The target is a DinI family protein from Serratia.

Target sequence: MNIQIKVDNNLFDNLSEKAREAMLDELQTRVHEVYPASHLTVIAGLNDKTEIVASDFFNDVEAKLTVQEIVDDVILHGHWRNA

Starting nanobody, numbered sequentially along the chain: EVQLVESGGGVVQPGGSLRLSCAASGFTFSDYPMYWYRQAAGIERELIARISSEGDTTYVDSVKGRFTISRDNSENTMYLQMNSLRAEDTGLYYCAKWARDEEGIYELIWGQGTLVTVSS

Predicted complex (target, then binder):
């Protein structure tokens, strides 16, 4: 079960190292609450939107949509913003 | 030159206890969240416990109340105290952290693992 998160480049590249680590930590925590065995990678995307790629799930489309919702919430409202 | 080295695994009876250690080097340990994962035979590695750089902890339900993650930033070491061990806890235990590769991709990196066997 593999998930790649492509984060808005303007946000991701402008974070301090500490804030970026806190975002990665929060993303992982939230995703692993639902998919505890998933392998997660994160990269700065080229777009101003977050994109999710999910593979090797029983239902990749459902996993993609679920993770998209989680990631959108973390980016907008996550505790990493206080780091 | 980042290194994560797990130790403290062994054979223990059900209900027993073990304390695992993760010795870290090659980075500023206190700045990084750290994670414990385990892998049972035939199963993918799964997160079991996490500790933030500030010391906040999170556990999966299957280990809550039995396992305690902690860190000692002066020793660059993370710990996992495992109590009330069950047969289901048998597996390889890994510590992990986020790392960025040359292409800018963030991915967890792992130590070699330490084996925990719970059997009567």
């Amino acid at each position: 079960m593999n998930i790649q998160i492509k984060v808005d480049n303007n946000l991701f590249d402008n974070l301090s190292e500490k804030a970026r680590e806190a975002m990665l930590d929060e993303l992982q925590t939230r995703v692993h609450e639902v998919y505890p065995a998933s392998h997660l990678t994160v990269i700065a995307g080229l777009n101003d939107k977050t994109e999710i790629v999910a593979s090797d799930f029983f239902n990749d489309v459902e996993a993609k949509l679920t993770v998209q919702e989680i990631v959108d919430d973390v980016i907008l409202h996550g505790h990493w913003r206080n780091a | 030159e980042v290194q994560l080295v797990e130790s403290g695994g062994g054979v223990v009876q059900p209900g027993g206890s073990l304390r695992l250690s993760c010795a870290a080097s090659g980075f500023t340990f206190s700045d990084y969240p750290m994670y414990w994962y385990r892998q049972a035979a035939g199963i993918e590695r799964e997160l079991i416990a996490r500790i933030s750089s500030e010391g906040d902890t999170t556990y999966v339900d299957s280990v809550k109340g039995r396992f305690t993650i902690s860190r000692d930033n002066s020793e660059n070491t993370m710990y996992l105290q495992m109590n009330s061990l069950r047969a289901e806890d048998t597996g390889l235990y890994y510590c992990a952290k986020w790392a960025r590769d040359e292409e800018g991709i963030y991915e967890l990196i792992w130590g070699q693992g330490t084996l925990v066997t719970v059997s009567s």

Every structure and effect described here is a computed prediction, unconfirmed by experiment.

What happens on mutating the binder's tryptophan 98 to leucine, in CDR3? The variant is far less likely to bind, by the model, than the starting design, which remains the baseline. Trp98 rests against target Leu24, Gln28, Leu40 and Val42 and hydrogen-bonds to Gln28. With leucine, the model finds no reliable binding arrangement, suggesting that this largely hydrophobic patch needs the broad indole ring.

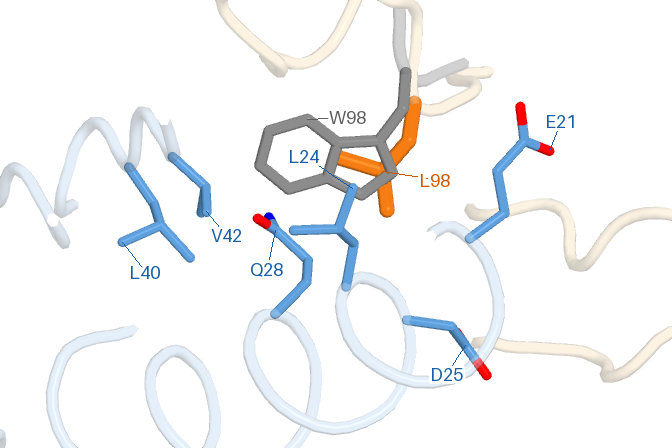
Tryptophan 98 to leucine, with the old side chain gray, the new one orange, and target residues, including Leu24, Gln28 and Leu40, blue. The close-ups each come from a single predicted structure, whose polar contacts are dashed; the text counts only contacts that most of the models share.

How does tyrosine 106 to leucine, also in CDR3, fare? It brings a large predicted loss and is dropped. Tyr106 lies against target Phe12, Arg20, Leu24 and Val42, and its backbone hydrogen-bonds to that of Val42. The leucine variant cannot be placed with confidence; a smaller, branched side chain probably fills this site poorly.

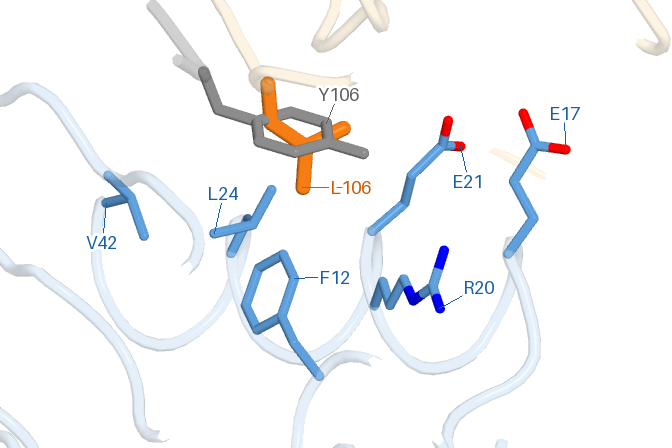
Tyrosine 106 to leucine, beside target Phe12, Arg20, Leu24 and Val42.

What about its neighbor, isoleucine 105 to tryptophan? Predicted binding is about the same, so the baseline stands. Ile105 touches target Thr41 and Ile43, and tryptophan also reaches Gln4, Lys6 and Val42. Meanwhile, binder Tyr35 and Trp98 lose their hydrogen bonds to target Gln28, which may offset the wider contact.

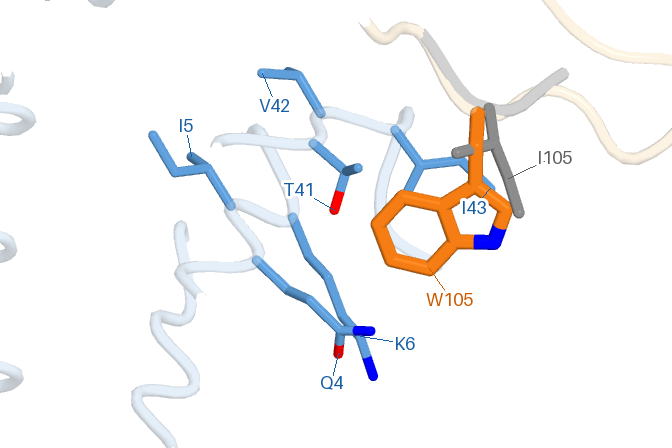
Isoleucine 105 to tryptophan, near target Gln4, Lys6, Thr41 and Ile43.

In CDR1, what does tyrosine 35 to isoleucine do? The variant is predicted to bind more weakly and is set aside. Tyr35 hydrogen-bonds to Asp25 and Gln28 on the target helix, whereas the shorter, nonpolar isoleucine only grazes Asp25. Binder Trp98 also switches its hydrogen bond from target Gln28 to Asp25 and leaves Leu40 and Val42. A new bond from binder Glu107 to target His39 apparently cannot compensate.

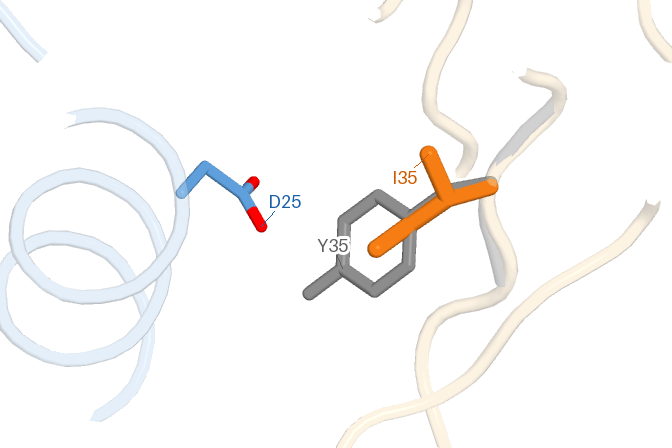
Tyrosine 35 to isoleucine near target Asp25, with the old binder overlaid on the new pose.

What follows from tryptophan 98 to methionine in CDR3? The mutation is predicted to destabilize the complex, so tryptophan stays. Methionine touches target Gln28 but gives up the hydrogen bond and the packing against Leu24, Leu40 and Val42. Binder Tyr35 loses its bond to Gln28 too. Hydrophobic character alone seems insufficient without the ring's size and shape.

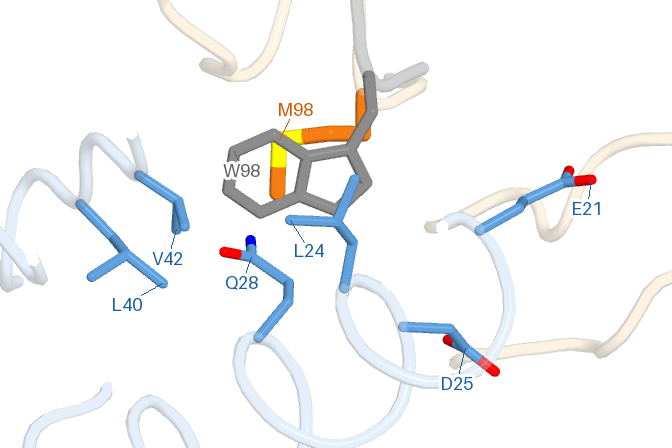
Tryptophan 98 to methionine, with target Leu24, Gln28, Leu40 and Val42.

How does tyrosine 35 to asparagine, in CDR1, compare with the baseline? It is a predicted loss and is not kept. Asparagine is polar, yet it scarcely reaches target Asp25 and makes neither of tyrosine's hydrogen bonds. Other contacts shift: binder Lys97 gains a salt bridge to target Glu21, while binder Tyr106 leaves target Arg20. Position 35 probably needs reach as well as polarity.

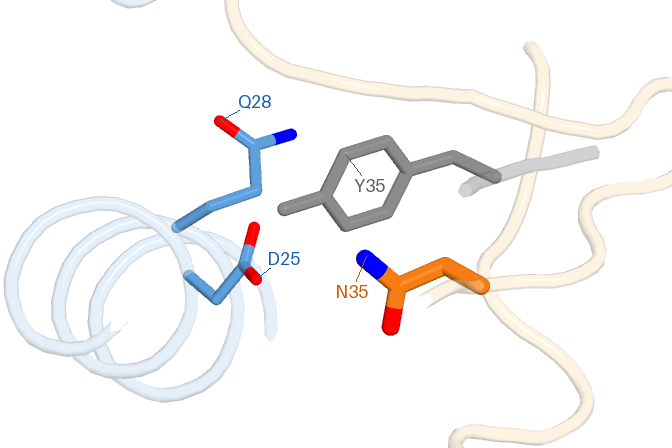
Tyrosine 35 to asparagine, beside target Asp25 and Gln28.

What is the effect of isoleucine 105 to proline in CDR3? This variant is predicted to bind far more weakly and is discarded. Proline keeps contact with target Ile43 and loses Thr41, too small a difference to explain the result. Its ring may constrain the backbone right beside the point where binder Tyr106 pairs with the target strand.

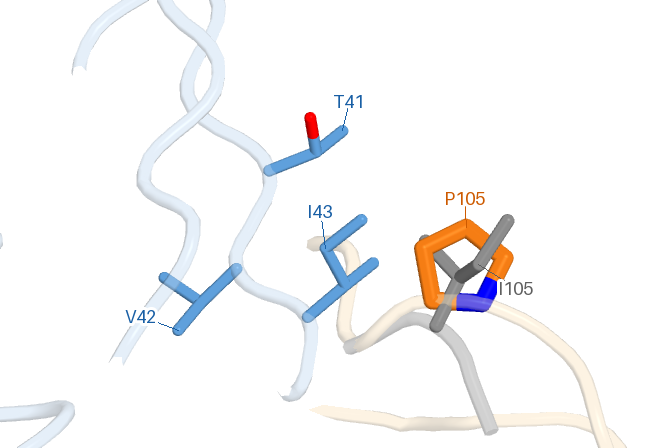
Isoleucine 105 to proline, along target Thr41, Val42 and Ile43.

One residue earlier, what does glycine 104 to asparagine do? The variant is predicted to bind more tightly and becomes the baseline. Gly104 only brushes target Val42 and Ile43, but Asn104 forms a backbone-to-backbone hydrogen bond with Ala44. Being less flexible than glycine, asparagine may settle the loop into longer pairing with the strand. Binder Tyr35 also gains packing against target Asp25, while binder Ile105 loses target Thr41.

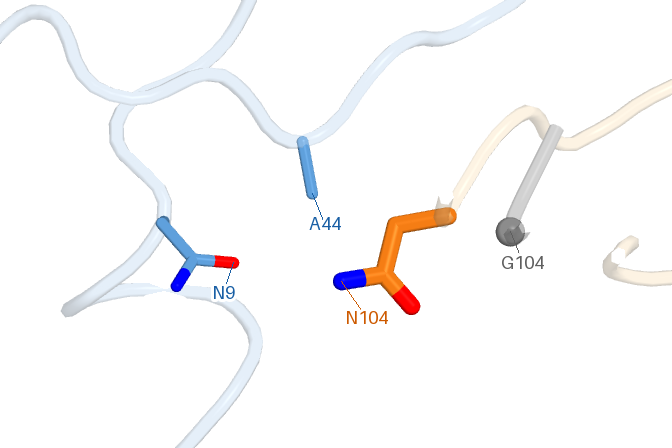
Glycine 104 to asparagine, near target Asn9 and Ala44.

And asparagine 104 to tyrosine? By the model, this variant is less likely to bind, so Asn104 stays. Both residues make the backbone bond to target Ala44, and the contacts do not account for the difference. The bulky ring may simply suit this part of the loop less well.

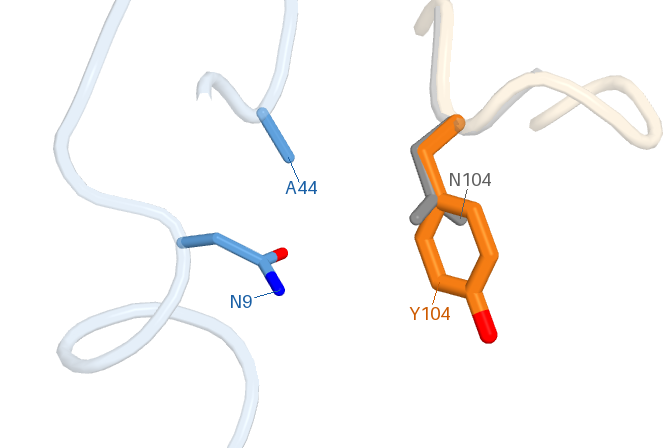
Asparagine 104 to tyrosine, near target Asn9 and Ala44.

What comes of combining tyrosine 32 to histidine and proline 33 to histidine in CDR1 with tryptophan 98 to methionine in CDR3? The predicted loss is large, and none is kept. In the baseline, Tyr32 hydrogen-bonds to target Glu17 and lies against Glu21; His32 merely skims Glu21. His33 retains proline's contacts with target Glu21 and Asp25, while Met98 loses target Leu40. Binder Asn104 also loses its bond to target Ala44. Methionine is unfavorable alone and probably contributes, but the shares cannot be separated.

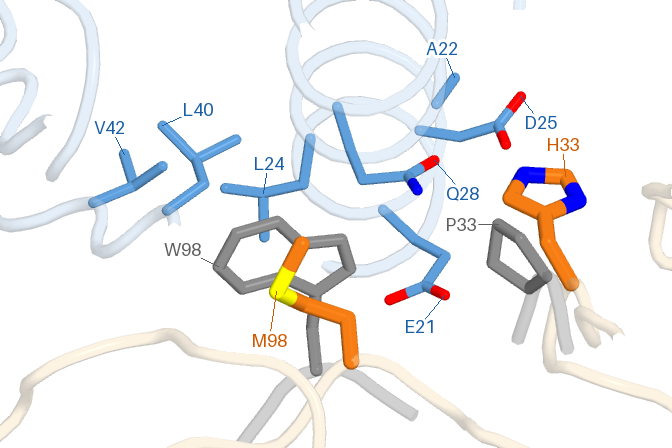
Tryptophan 98 to methionine and proline 33 to histidine, with target Glu21, Leu24, Asp25 and Gln28.

How do serine 52 to threonine in CDR2, plus tryptophan 98 to leucine and leucine 108 to phenylalanine in CDR3, fare together? They are predicted to destabilize the complex greatly, leaving the baseline unchanged. Ser52 and Leu108 lightly touch target Asp25 and Gln28, respectively, while Trp98 covers Leu24, Gln28 and Leu40. No dependable arrangement emerges for the variant, as with Leu98 alone, making that mutation the likeliest cause.

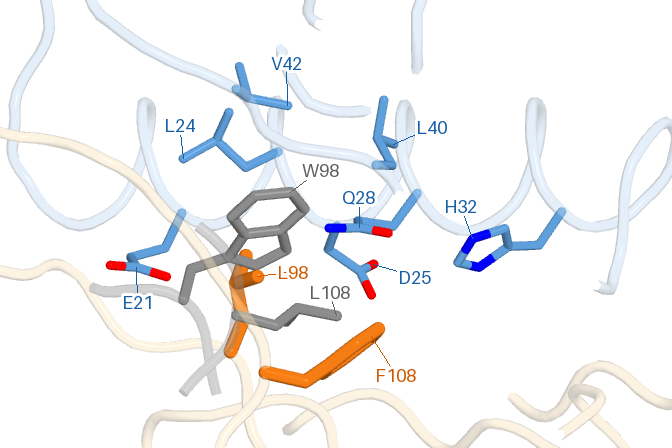
Tryptophan 98 to leucine and leucine 108 to phenylalanine, with target Leu24, Gln28, His32 and Leu40.

What does isoleucine 105 to threonine do in CDR3? Predicted binding hardly moves, and isoleucine is retained. Packing against target Ile43 gives way to glancing contact with Thr41, Val42 and Ile43. Since both threonine and tryptophan are tolerated, side-chain packing here appears to matter little.

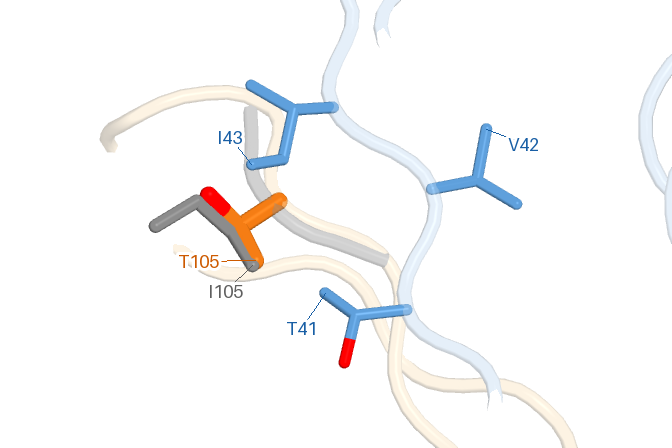
Isoleucine 105 to threonine, along target Thr41, Val42 and Ile43.

Next door, what about tyrosine 106 to phenylalanine? This is a predicted gain, and Phe106 joins the baseline. It keeps tyrosine's contacts with target Phe12, Arg20, Leu24 and Val42, including the backbone bond, so those contacts do not explain the gain. A ring without a hydroxyl may better suit the mostly nonpolar surroundings. Among shifts elsewhere, binder Asp31 comes to rest against target Lys18, and binder Arg100 approaches the like-charged target Arg20.

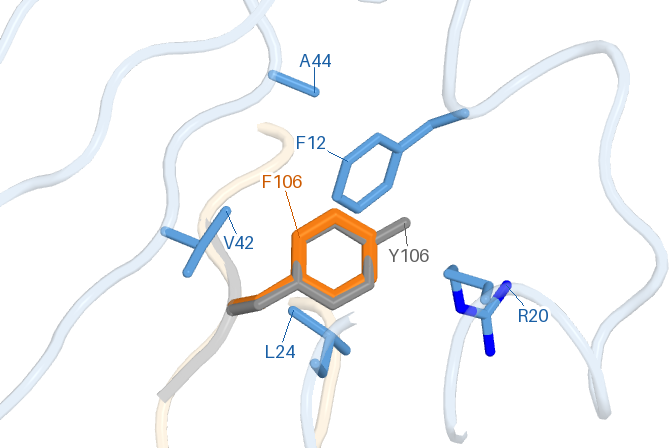
Tyrosine 106 to phenylalanine, among target Phe12, Arg20, Leu24 and Val42.

How does aspartate 31 to serine, in CDR1, affect the complex? It leaves predicted binding essentially unchanged and is not adopted. Serine preserves contact with target Lys18 and removes a negative charge near target Glu17, while binder Tyr32 gains a hydrogen bond to target Arg20. Any repulsion from Glu17 may be weak, or balanced by attraction to Lys18.

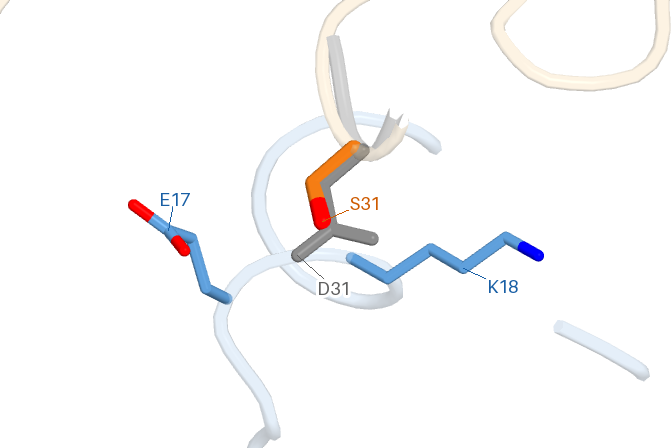
Aspartate 31 to serine, beside target Glu17 and Lys18.

What results from serine 52 to threonine and glutamate 54 to aspartate in CDR2, together with alanine 99 to histidine in CDR3? The combination is predicted to stabilize the complex, and all three enter the baseline. Their own contacts are unchanged: position 52 grazes target Asp25, position 54 forms a salt bridge with target Lys18, and position 99 has no consistent partner. However, binder Arg50 gains packing against target Asp25 and a hydrogen bond to Thr29, and binder Tyr32 bonds to target Arg20. The benefit may be indirect, and no single mutation can be credited.

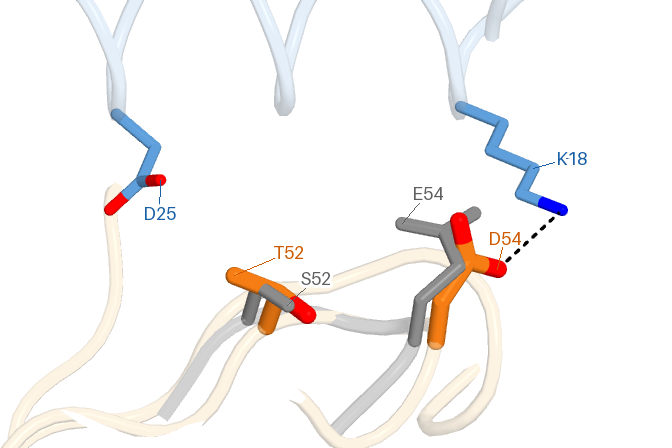
Glutamate 54 to aspartate and serine 52 to threonine, with target Lys18 and Asp25.

In this background, what does phenylalanine 106 to tyrosine do in CDR3? The variant is predicted to bind more weakly, so Phe106 stays. Both residues meet target Phe12, Arg20, Leu24 and Val42. With tyrosine, binder Tyr32 loses its bond to target Arg20, although binder Tyr35 gains packing against target Gln28. The preference for phenylalanine holds in both backgrounds, supporting the idea that the hydroxyl carries a cost.

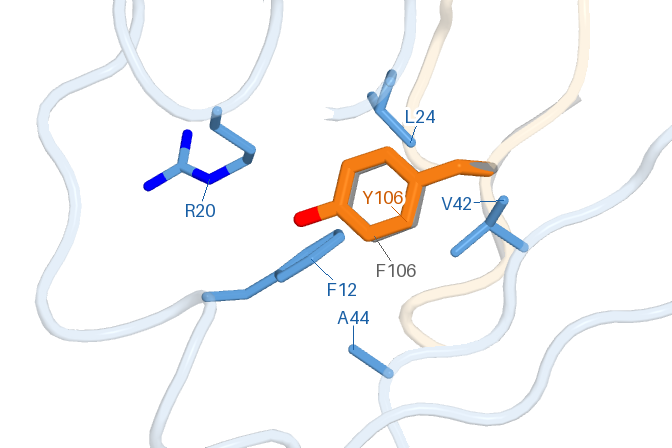
Phenylalanine 106 to tyrosine, among target Phe12, Arg20, Leu24 and Val42.

The best design overall carries Thr52, Asp54, His99, Asn104 and Phe106. It is predicted to bind far more tightly than the starting nanobody, with a confidently modelled interface.

Final sequence: EVQLVESGGGVVQPGGSLRLSCAASGFTFSDYPMYWYRQAAGIERELIARITSDGDTTYVDSVKGRFTISRDNSENTMYLQMNSLRAEDTGLYYCAKWHRDEENIFELIWGQGTLVTVSS

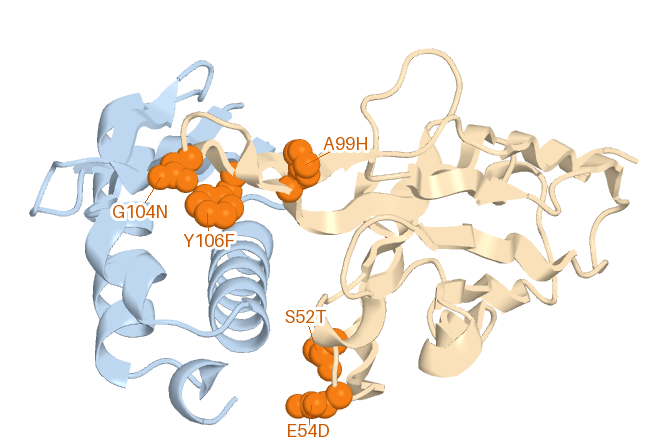
The final complex, with the target pale blue, the binder pale orange, and side chains that differ from the start as orange spheres.

Against this target, the predictions favor a CDR3 that covers the hydrophobic surface between helix and strand with aromatic rings: tryptophan at 98 against target Leu24, Gln28 and Leu40, and phenylalanine at 106 against target Phe12, Arg20, Leu24 and Val42. They also favor backbone pairing from binder positions 106 and 104 to target Val42 and Ala44. Asparagine is the preferred residue tried at 104, and in the final design it also hydrogen-bonds to target Asn9.

Along the target helix, the predictions favor polar side chains with enough reach, notably binder Tyr35 for target Asp25. The final model also pairs binder Tyr32 with target Glu17 and Arg20, binder Tyr37 with Gln28, binder Arg50 with Asp25 and Thr29, and binder Asp54 with Lys18, though none of these is tested alone. On the binder, position 31 tolerates serine, and 105 tolerates threonine or tryptophan. The predictions argue against leucine or methionine at 98, leucine at 106, shorter side chains at 35, tyrosine at 104 and proline at 105.